The target, a bacterial putative restriction endonuclease domain-containing protein, had this sequence: MARIALHSILCYKMQYSSCIIALCLPWRIYLAMAAYMAFHNKEMGILCITKLFYYSIKKGCVTMPLPQREDYTIEDIYALPEGTRAELIDGQIYYMAPPTRKHQDIVGALYRKIADYIDSKGGSCKTYVSPFAVFLNENDKNYVEPDISVICDSSKLNDKGCTGAPDWIIEIVSPGSRRMDYFTKLFKYRTAGVREYWIVDPLKNFVIVYNFDTSDSEQYTFADTIKAGIYEDLYIDFSKMDF

The starting design, a minibinder of 74 residues, had this one: MSKELSEFTKEELEARLQTAMDFEFYLRNNPPTSPQDAAEDFAEGYKELRAQGFSDEEIASLFEELFEKYVLGR

Predicted complex (target, then binder):
Amino acid sequence: MARIALHSILCYKMQYSSCIIALCLPWRIYLAMAAYMAFHNKEMGILCITKLFYYSIKKGCVTMPLPQREDYTIEDIYALPEGTRAELIDGQIYYMAPPTRKHQDIVGALYRKIADYIDSKGGSCKTYVSPFAVFLNENDKNYVEPDISVICDSSKLNDKGCTGAPDWIIEIVSPGSRRMDYFTKLFKYRTAGVREYWIVDPLKNFVIVYNFDTSDSEQYTFADTIKAGIYEDLYIDFSKMDF
Amino acid sequence: MSKELSEFTKEELEARLQTAMDFEFYLRNNPPTSPQDAAEDFAEGYKELRAQGFSDEEIASLFEELFEKYVLGR
Repeated sequence: MARIALHSILCYKMQYSSCIIALCLPWRIYLAMAAYMAFHNKEMGILCITKLFYYSIKKGCVTMPLPQREDYTIEDIYALPEGTRAELIDGQIYYMAPPTRKHQDIVGALYRKIADYIDSKGGSCKTYVSPFAVFLNENDKNYVEPDISVICDSSKLNDKGCTGAPDWIIEIVSPGSRRMDYFTKLFKYRTAGVREYWIVDPLKNFVIVYNFDTSDSEQYTFADTIKAGIYEDLYIDFSKMDF
Repeated sequence: MSKELSEFTKEELEARLQTAMDFEFYLRNNPPTSPQDAAEDFAEGYKELRAQGFSDEEIASLFEELFEKYVLGR
């Protein structure tokens, strides 16, 4: 039995499946304390977390129901104050910061390149920039506004936006969106049926291209010429963009 | 939930591996700079790994490795 593995599981399950320790502290503060102790741990941080957990159980914390996670719907997005931008992922609201000038310059340059390519081929795909509503699933728990969306199935388009997965999504990373773009949305877009996902990180001059049709990914810099996998001959060269 | 590896399809095994690699890639490129960021990162990683059928034992083993490597810098 892996002692450290068991300790980590007990601490996490206590957060979500037990009301004893989680009610004594907000779960984020508990996880931060656990990480802080391991951060300063010379070799035994997880063991210290486990001893704290067993000590708290032995002392008998007040038993109260765990606060339920907020479980918002798309109607709650519509109820937000005017001018508020937010996304909804699995019932959780994520507020969006205003974009920077550089972010907008990259979005504009990418939009022009993609839209011009599609027009030059007489293609039926449509390209949109945020704010643009994408209702990823057949439920009311997921609502996103990708920086750029390319939709080639016109039956998904309606007056409210896109119902279902776009063919291609591009997200431009900001300091506050790294976990969202690199991790949370990656899984959400893959399972929703998006075909291609680009993470463009102007802070690192880095681009990662996920092709979900082939289950491949490629890493690039802004010095590279990058092929969009959903098109036969669309190439994006960030080094030629003014931003 | 504990499911033996022989009970996963090839596609499921590939998705499990990809999920673990994506989390490692995230941490490698975005190492947490505070205990709060680390806690949020690993809570999100736990959610996604559980969705791919990882057992608590598998996740804890992975998290120990990733925490030492990218949080403690070892």

In the starting complex, binder helix 1 lay against the target helix bearing Y182, F183, L186 and F187, and reached the strand residues F206, I208 and Q219. The target's basic R178, R179, R190 and K204 bordered this largely hydrophobic surface. Binder helix 2 shared the site and, along with helix 3, also met a second helical patch around target A35. All structures and binding effects described here were computed, and none was measured in an experiment.

## Variant 1: N29E and E57K

With N29E and E57K, predicted binding went up relative to the starting design. Binder residue 29, in helix 1, kept its backbone hydrogen bond to target K204, and its new carboxylate added a salt bridge to that lysine. Residue 57, in helix 3, made no stable contact in either form, so the bridge was the likelier cause, although it was not tested alone. This variant became the incumbent, the design on which further mutations were made.

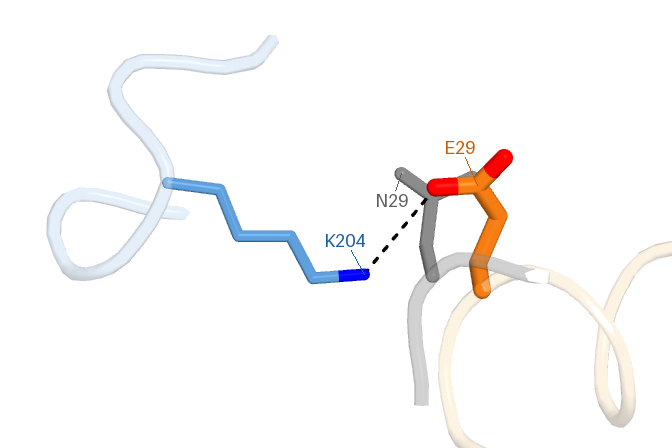
N29E beside target K204, with the old side chain in gray, the new one in orange and the target in blue. Each close-up shows one of several predicted models, with close polar atoms joined by dashes; a bond that most other predictions lack is treated as absent in the text.

## Variant 2: F25K and D37E

F25K with D37E was flagged by the model as probably far looser than the incumbent. Binder F25 had rested against target Y182, F206, I208 and Q219, whereas lysine, in a different pose, only hydrogen-bonded to the backbone of target S217. In helix 2, E37 formed salt bridges with target R179 and K204, which apparently could not repay the lost aromatic packing. Neither mutation was kept.

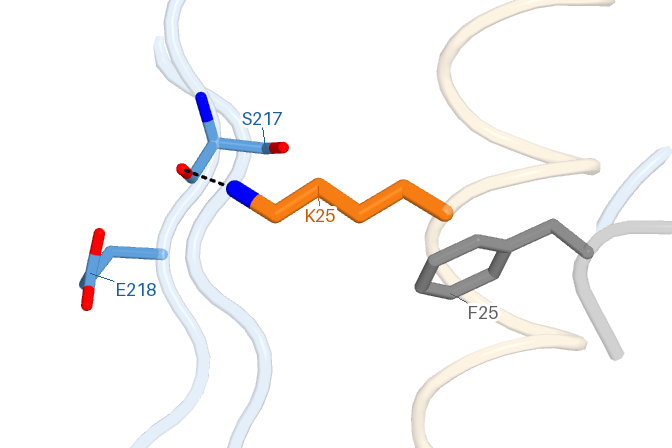
F25K near target S217 and E218, with the old binder superposed on the new pose.

## Variant 3: D41N and F67Y

The D41N and F67Y variant was predicted to bind far less tightly than the incumbent. Neutralizing binder D41 reduced its salt bridge with target R179 to a hydrogen bond. In helix 3, tyrosine retained target A38 and I49 but lost A34 and A35. Either the missing charge or a hydroxyl on a nonpolar patch could have been responsible, and both mutations were dropped.

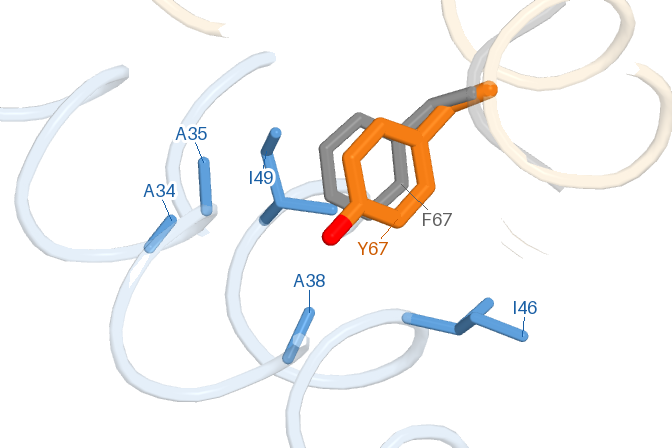
F67Y among target A34, A35, A38, I46 and I49.

## Variant 4: D37T and F63H

In the model, D37T and F63H appeared to leave the binder worse at binding than the incumbent. Residue 37 lost its backbone hydrogen bond to target R179 and merely grazed it. In helix 3, the more polar histidine met target Y54 where phenylalanine had met F53. The binder shifted, its P35 leaving target A35 and Y36, and the incumbent stood.

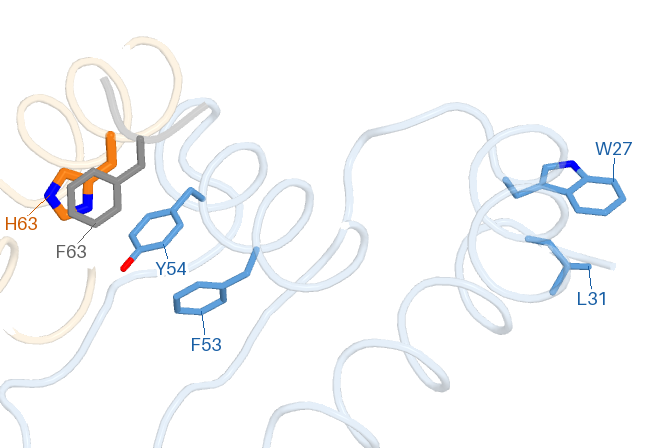
F63H with target W27, L31, F53 and Y54.

## Variant 5: A43G and F63L

The effect of A43G and F63L was to lower predicted affinity. Glycine removed the helix 2 methyl group that had touched target R28, and leucine did not maintain the ring's contact with target F53. The pose moved as well. Lost packing, perhaps with glycine's tendency to loosen helices, offered an explanation. The pair was discarded.

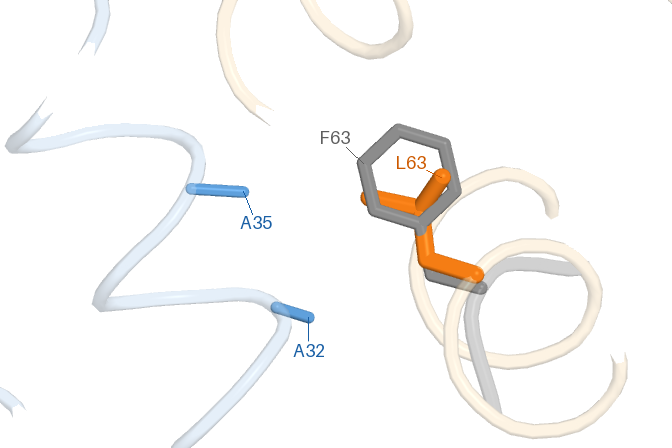
F63L near target A32 and A35, with the old binder superposed on the new pose.

## Variant 6: F23Q and E29R

Given F23Q and E29R, the variant was expected to fall far short of the incumbent. It could not be placed reliably on the target, so only the former contacts offered clues. Binder F23 had packed against target F183, a role poorly suited to polar glutamine, and arginine reversed the charge that had paired with target K204. Neither mutation survived.

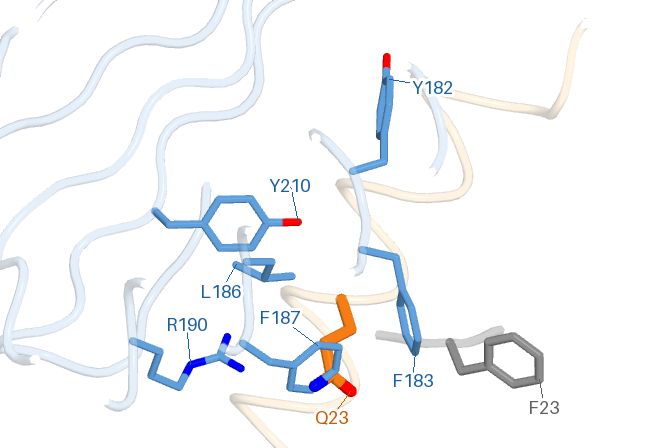
F23Q near target Y182, F183, L186 and F187, with the variant superposed on the earlier pose.

## Variant 7: Y26R and F63G

With Y26R and F63G, predicted binding went down sharply, and no dependable pose emerged. Binder Y26, in helix 1, had lain against target R179, Y182 and F183, so arginine would have exchanged a ring for a positive charge beside another. Glycine removed the side chain that had met target F53. Either could have been costly, and the incumbent remained.

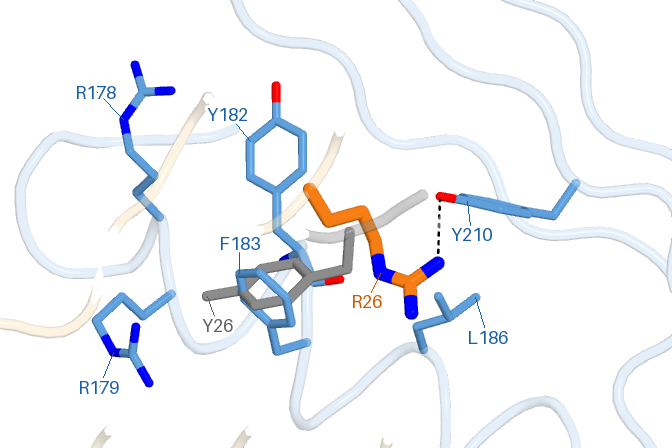
Y26R with target R178, R179, Y182 and F183.

## Variant 8: A39N and F63W

A39N with F63W registered in the model as probably much looser than the incumbent. Binder A39, in helix 2, had fitted against target R28, L31 and A32, but asparagine only brushed R28 and L31. Tryptophan kept target F53 and added L31, while binder A43, E44 and F67 lost contacts. The added bulk may have disturbed a close fit, and the pair was rejected.

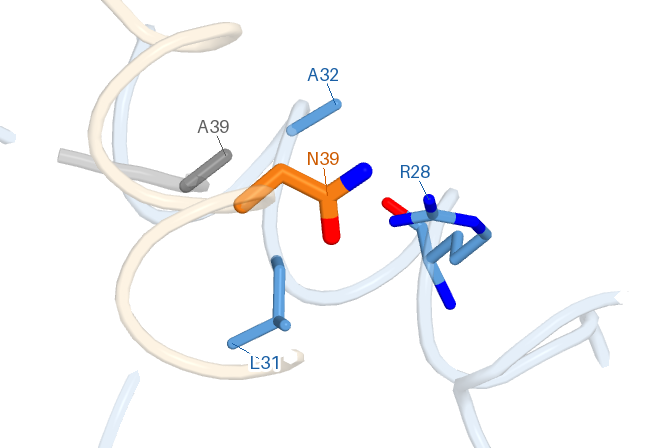
A39N facing target R28, L31 and A32.

## Variant 9: E44A and E65A

The E44A and E65A variant was predicted to bind more tightly than the incumbent. In helix 2, residue 44 gave up its packing and hydrogen bond with target T184 but still touched F183, and binder Y46 gained target M64. Residue 65, in helix 3, had no lasting contact before or after. The contacts did not readily explain the gain, though alanine favors helices and may have spared position 44 the cost of burying a charge. Both mutations were carried forward.

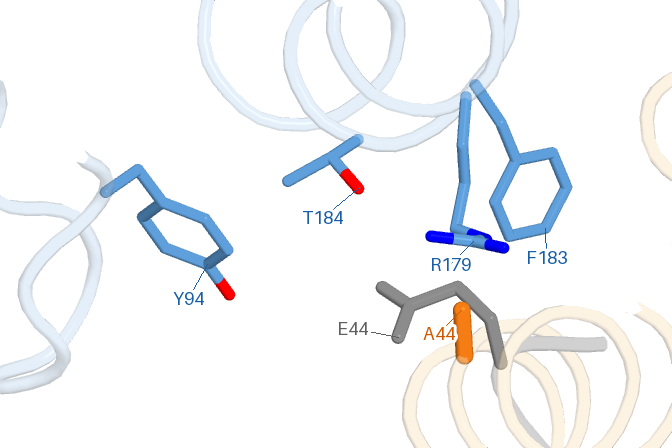
E44A with target Y94, R179, F183 and T184.

## Variant 10: E48Y and K57E

In the model, E48Y and K57E appeared to leave the binder better at binding than the incumbent. Binder E48, in helix 2, had lain against target F183 and F187. Tyrosine, plausibly a better partner for those rings, kept both, reached target T184 and K188, and hydrogen-bonded to D90. K57E restored the original glutamate, replacing a glancing contact with target I57 by a salt bridge to K58. Either mutation could have helped, and both entered the new incumbent.

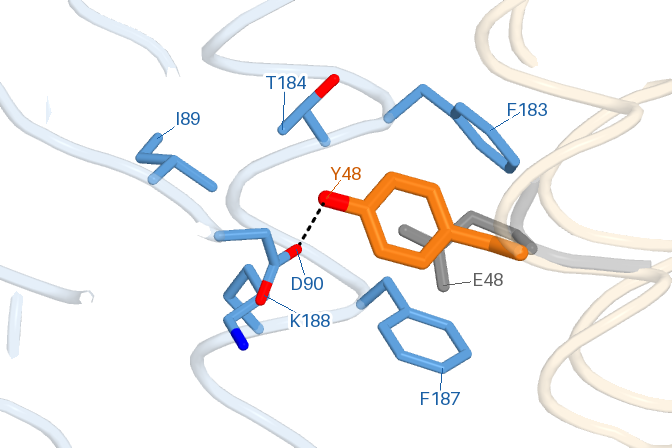
E48Y among target D90, F183, T184, F187 and K188.

## Variant 11: A43L and K47E

What A43L and K47E did was to lower predicted affinity greatly, leaving the pose uncertain. In the incumbent, K47 of helix 2 formed a salt bridge with target D90, which glutamate would tend to repel. Leucine may also have been too large where binder A43 met target R28. Neither was retained.

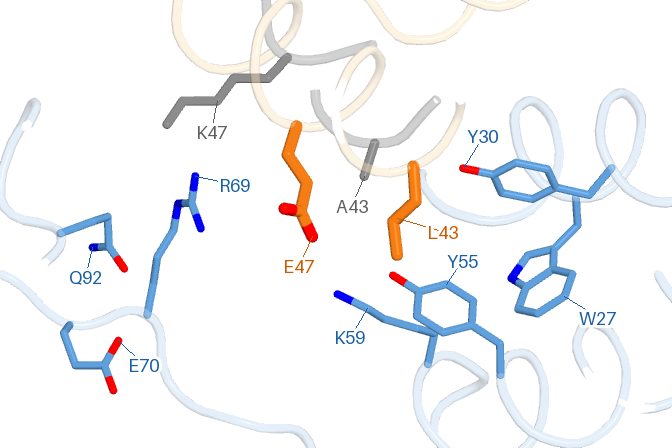
K47E and A43L with target residues including W27, Y30, R69 and Q92.

## Variant 12: A44F and A60G

Given A44F and A60G, the variant was expected to trail the incumbent by a wide margin. Phenylalanine kept target R179 and reached Y94 and T184, but lost F183. Residue 60, in helix 3, went from skimming target I57 to skimming R28 and I29. Binder T19 and P35 lost packing as the pose shifted, suggesting displacement by the ring or a helix softened by glycine. The incumbent was unchanged.

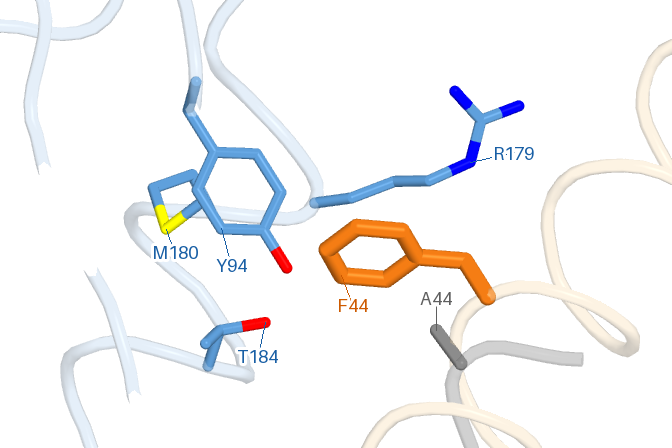
A44F near target Y94, R179, M180 and T184, with the old binder superposed on the new pose.

## Variant 13: A39H and A44L

With A39H and A44L, computed binding fell steeply. Binder residue 39 moved from target A32 to F53, while leucine kept alanine's partners, target R179 and F183. In the shifted pose, binder D37 gained a salt bridge to target R179, but binder P35 left target A35, Y36 and F39. Larger side chains seemed to unseat helix 2, and both were set aside.

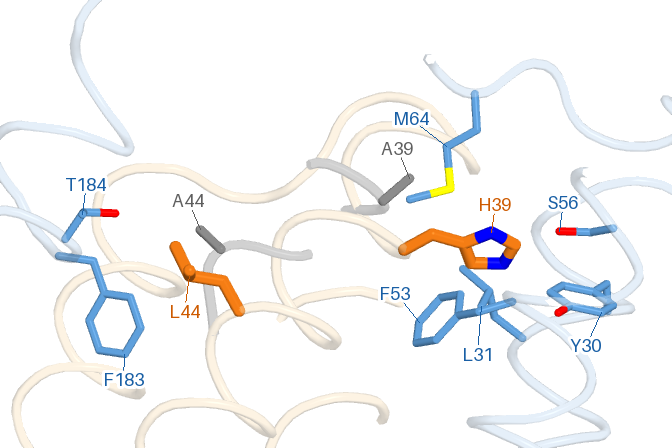
A39H and A44L with target residues including L31, F53, F183 and T184.

## Variant 14: D41N and F67Y

D41N with F67Y, now made on the updated incumbent, was flagged by the model as probably far looser. Binder N41 traded the salt bridge with target R179 for hydrogen bonds to R179 and Y36, and binder Y67 kept target A35 but lost A34. The binder shifted, gaining contacts through its P32 and D37 while losing those of P35. As in variant 3, the mutations could not be judged separately, and neither was kept.

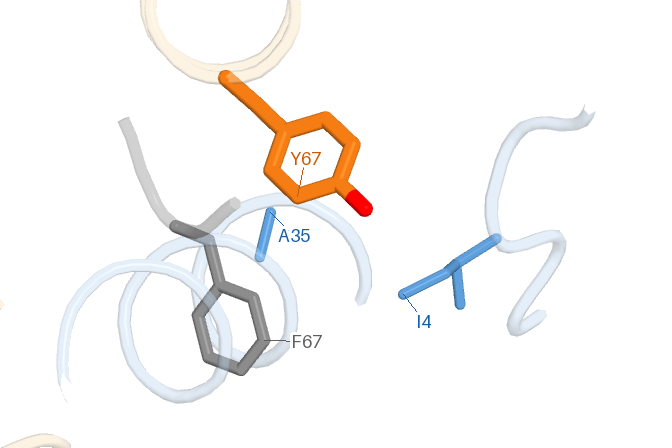
F67Y near target I4 and A35, with the old binder superposed on the new pose.

## Variant 15: E29R and K47R

The E29R and K47R variant was predicted to bind much less tightly than the incumbent, and had no trustworthy pose. Arginine at 47 preserved the charge that had paired with target D90, though in a different shape. Arginine at 29 put a like charge where glutamate had bridged to target K204, making it the stronger suspect. Both were abandoned.

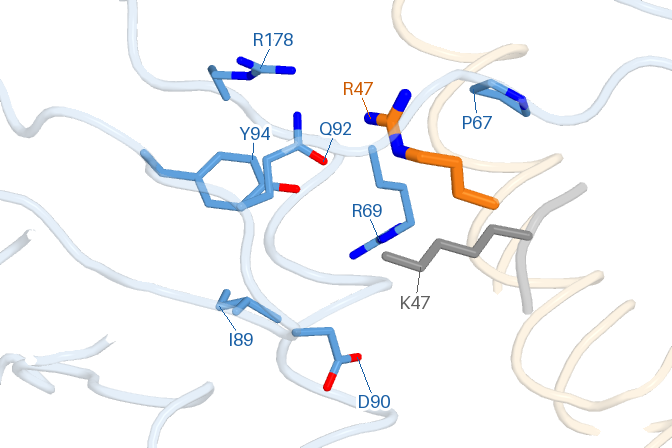
K47R with target residues including I89, D90, Q92 and Y94.

## Variant 16: N30S and A38R

In the model, N30S and A38R appeared to leave the binder far worse at binding, with its placement unresolved. The binder's loop residue N30 had hydrogen-bonded to target R178 and packed against R178 and Y182, possibly beyond serine's reach. Binder A38, in helix 2, had only grazed target A35, and a long cation may have fitted poorly there. The incumbent held.

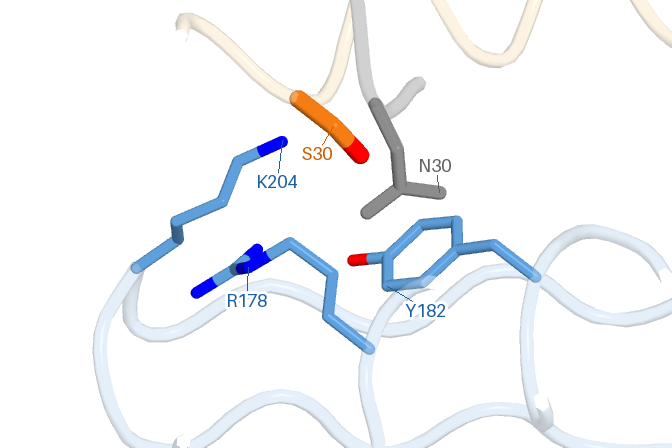
N30S beside target R178, Y182 and K204.

## Variant 17: F25Y and K47H

The effect of F25Y and K47H was a large drop in predicted affinity, without a reliable pose. Tyrosine added a hydroxyl where binder F25 had nestled among target Y182, F206, I208 and Q219. Histidine, shorter than lysine and mostly neutral, was unlikely to sustain the salt bridge to target D90. The loss could not be assigned to either, and neither was adopted.

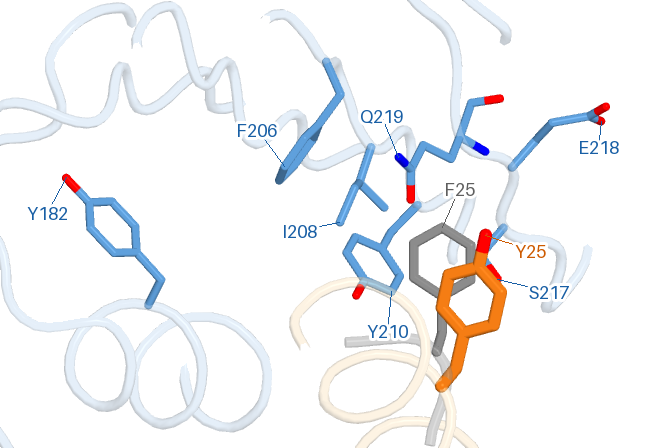
F25Y among target Y182, F206, I208 and Q219.

## The resulting design and the target's preferences

The best design overall was variant 10: MSKELSEFTKEELEARLQTAMDFEFYLRENPPTSPQDAAEDFAAGYKYLRAQGFSDEEIASLFEALFEKYVLGR

It differed from the start by N29E, E44A, E48Y and E65A, and was predicted to bind far better, with a confidently modelled interface.

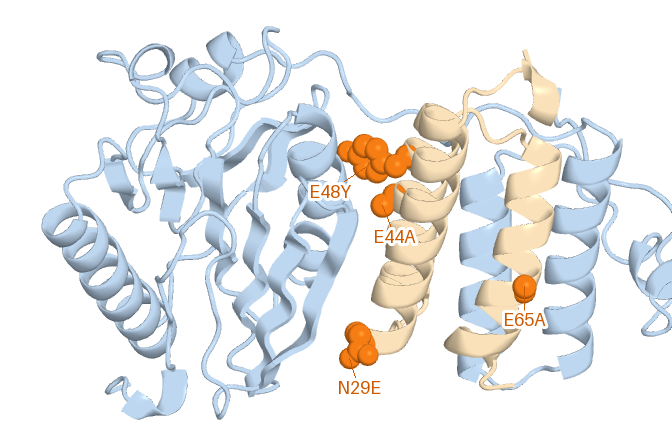
The final complex, with the target in pale blue, the binder in pale orange and the side chains that differ from the start as orange spheres.

Because mutations came in pairs, the preferences at single positions remained inferences. The predictions favored aromatic binder residues, F23, F25, Y26 and Y48, over the target surface formed by Y182, F183, F187, F206 and I208. Around that core they favored complementary charges: binder E29 for target K204, D41 for target R179, K47 for target D90 and perhaps E57 for target K58. Binder N30 and D37 supplied hydrogen bonds to target R178 and R179. Binder D22 and E40 bridged to target R190 and R179, respectively, but were never varied.

Where helix 2 approached the target closely, the predictions favored alanine at binder positions 39, 43 and 44. In helix 3 they favored phenylalanine at 63 and 67, which ended against target W27, A34 and A35. They argued against reversing the charge at binder 29 or 47, neutralizing 41, replacing the interface rings even with similar ones, putting glycine in the helices, and adding bulk to the close-fitting face of helix 2.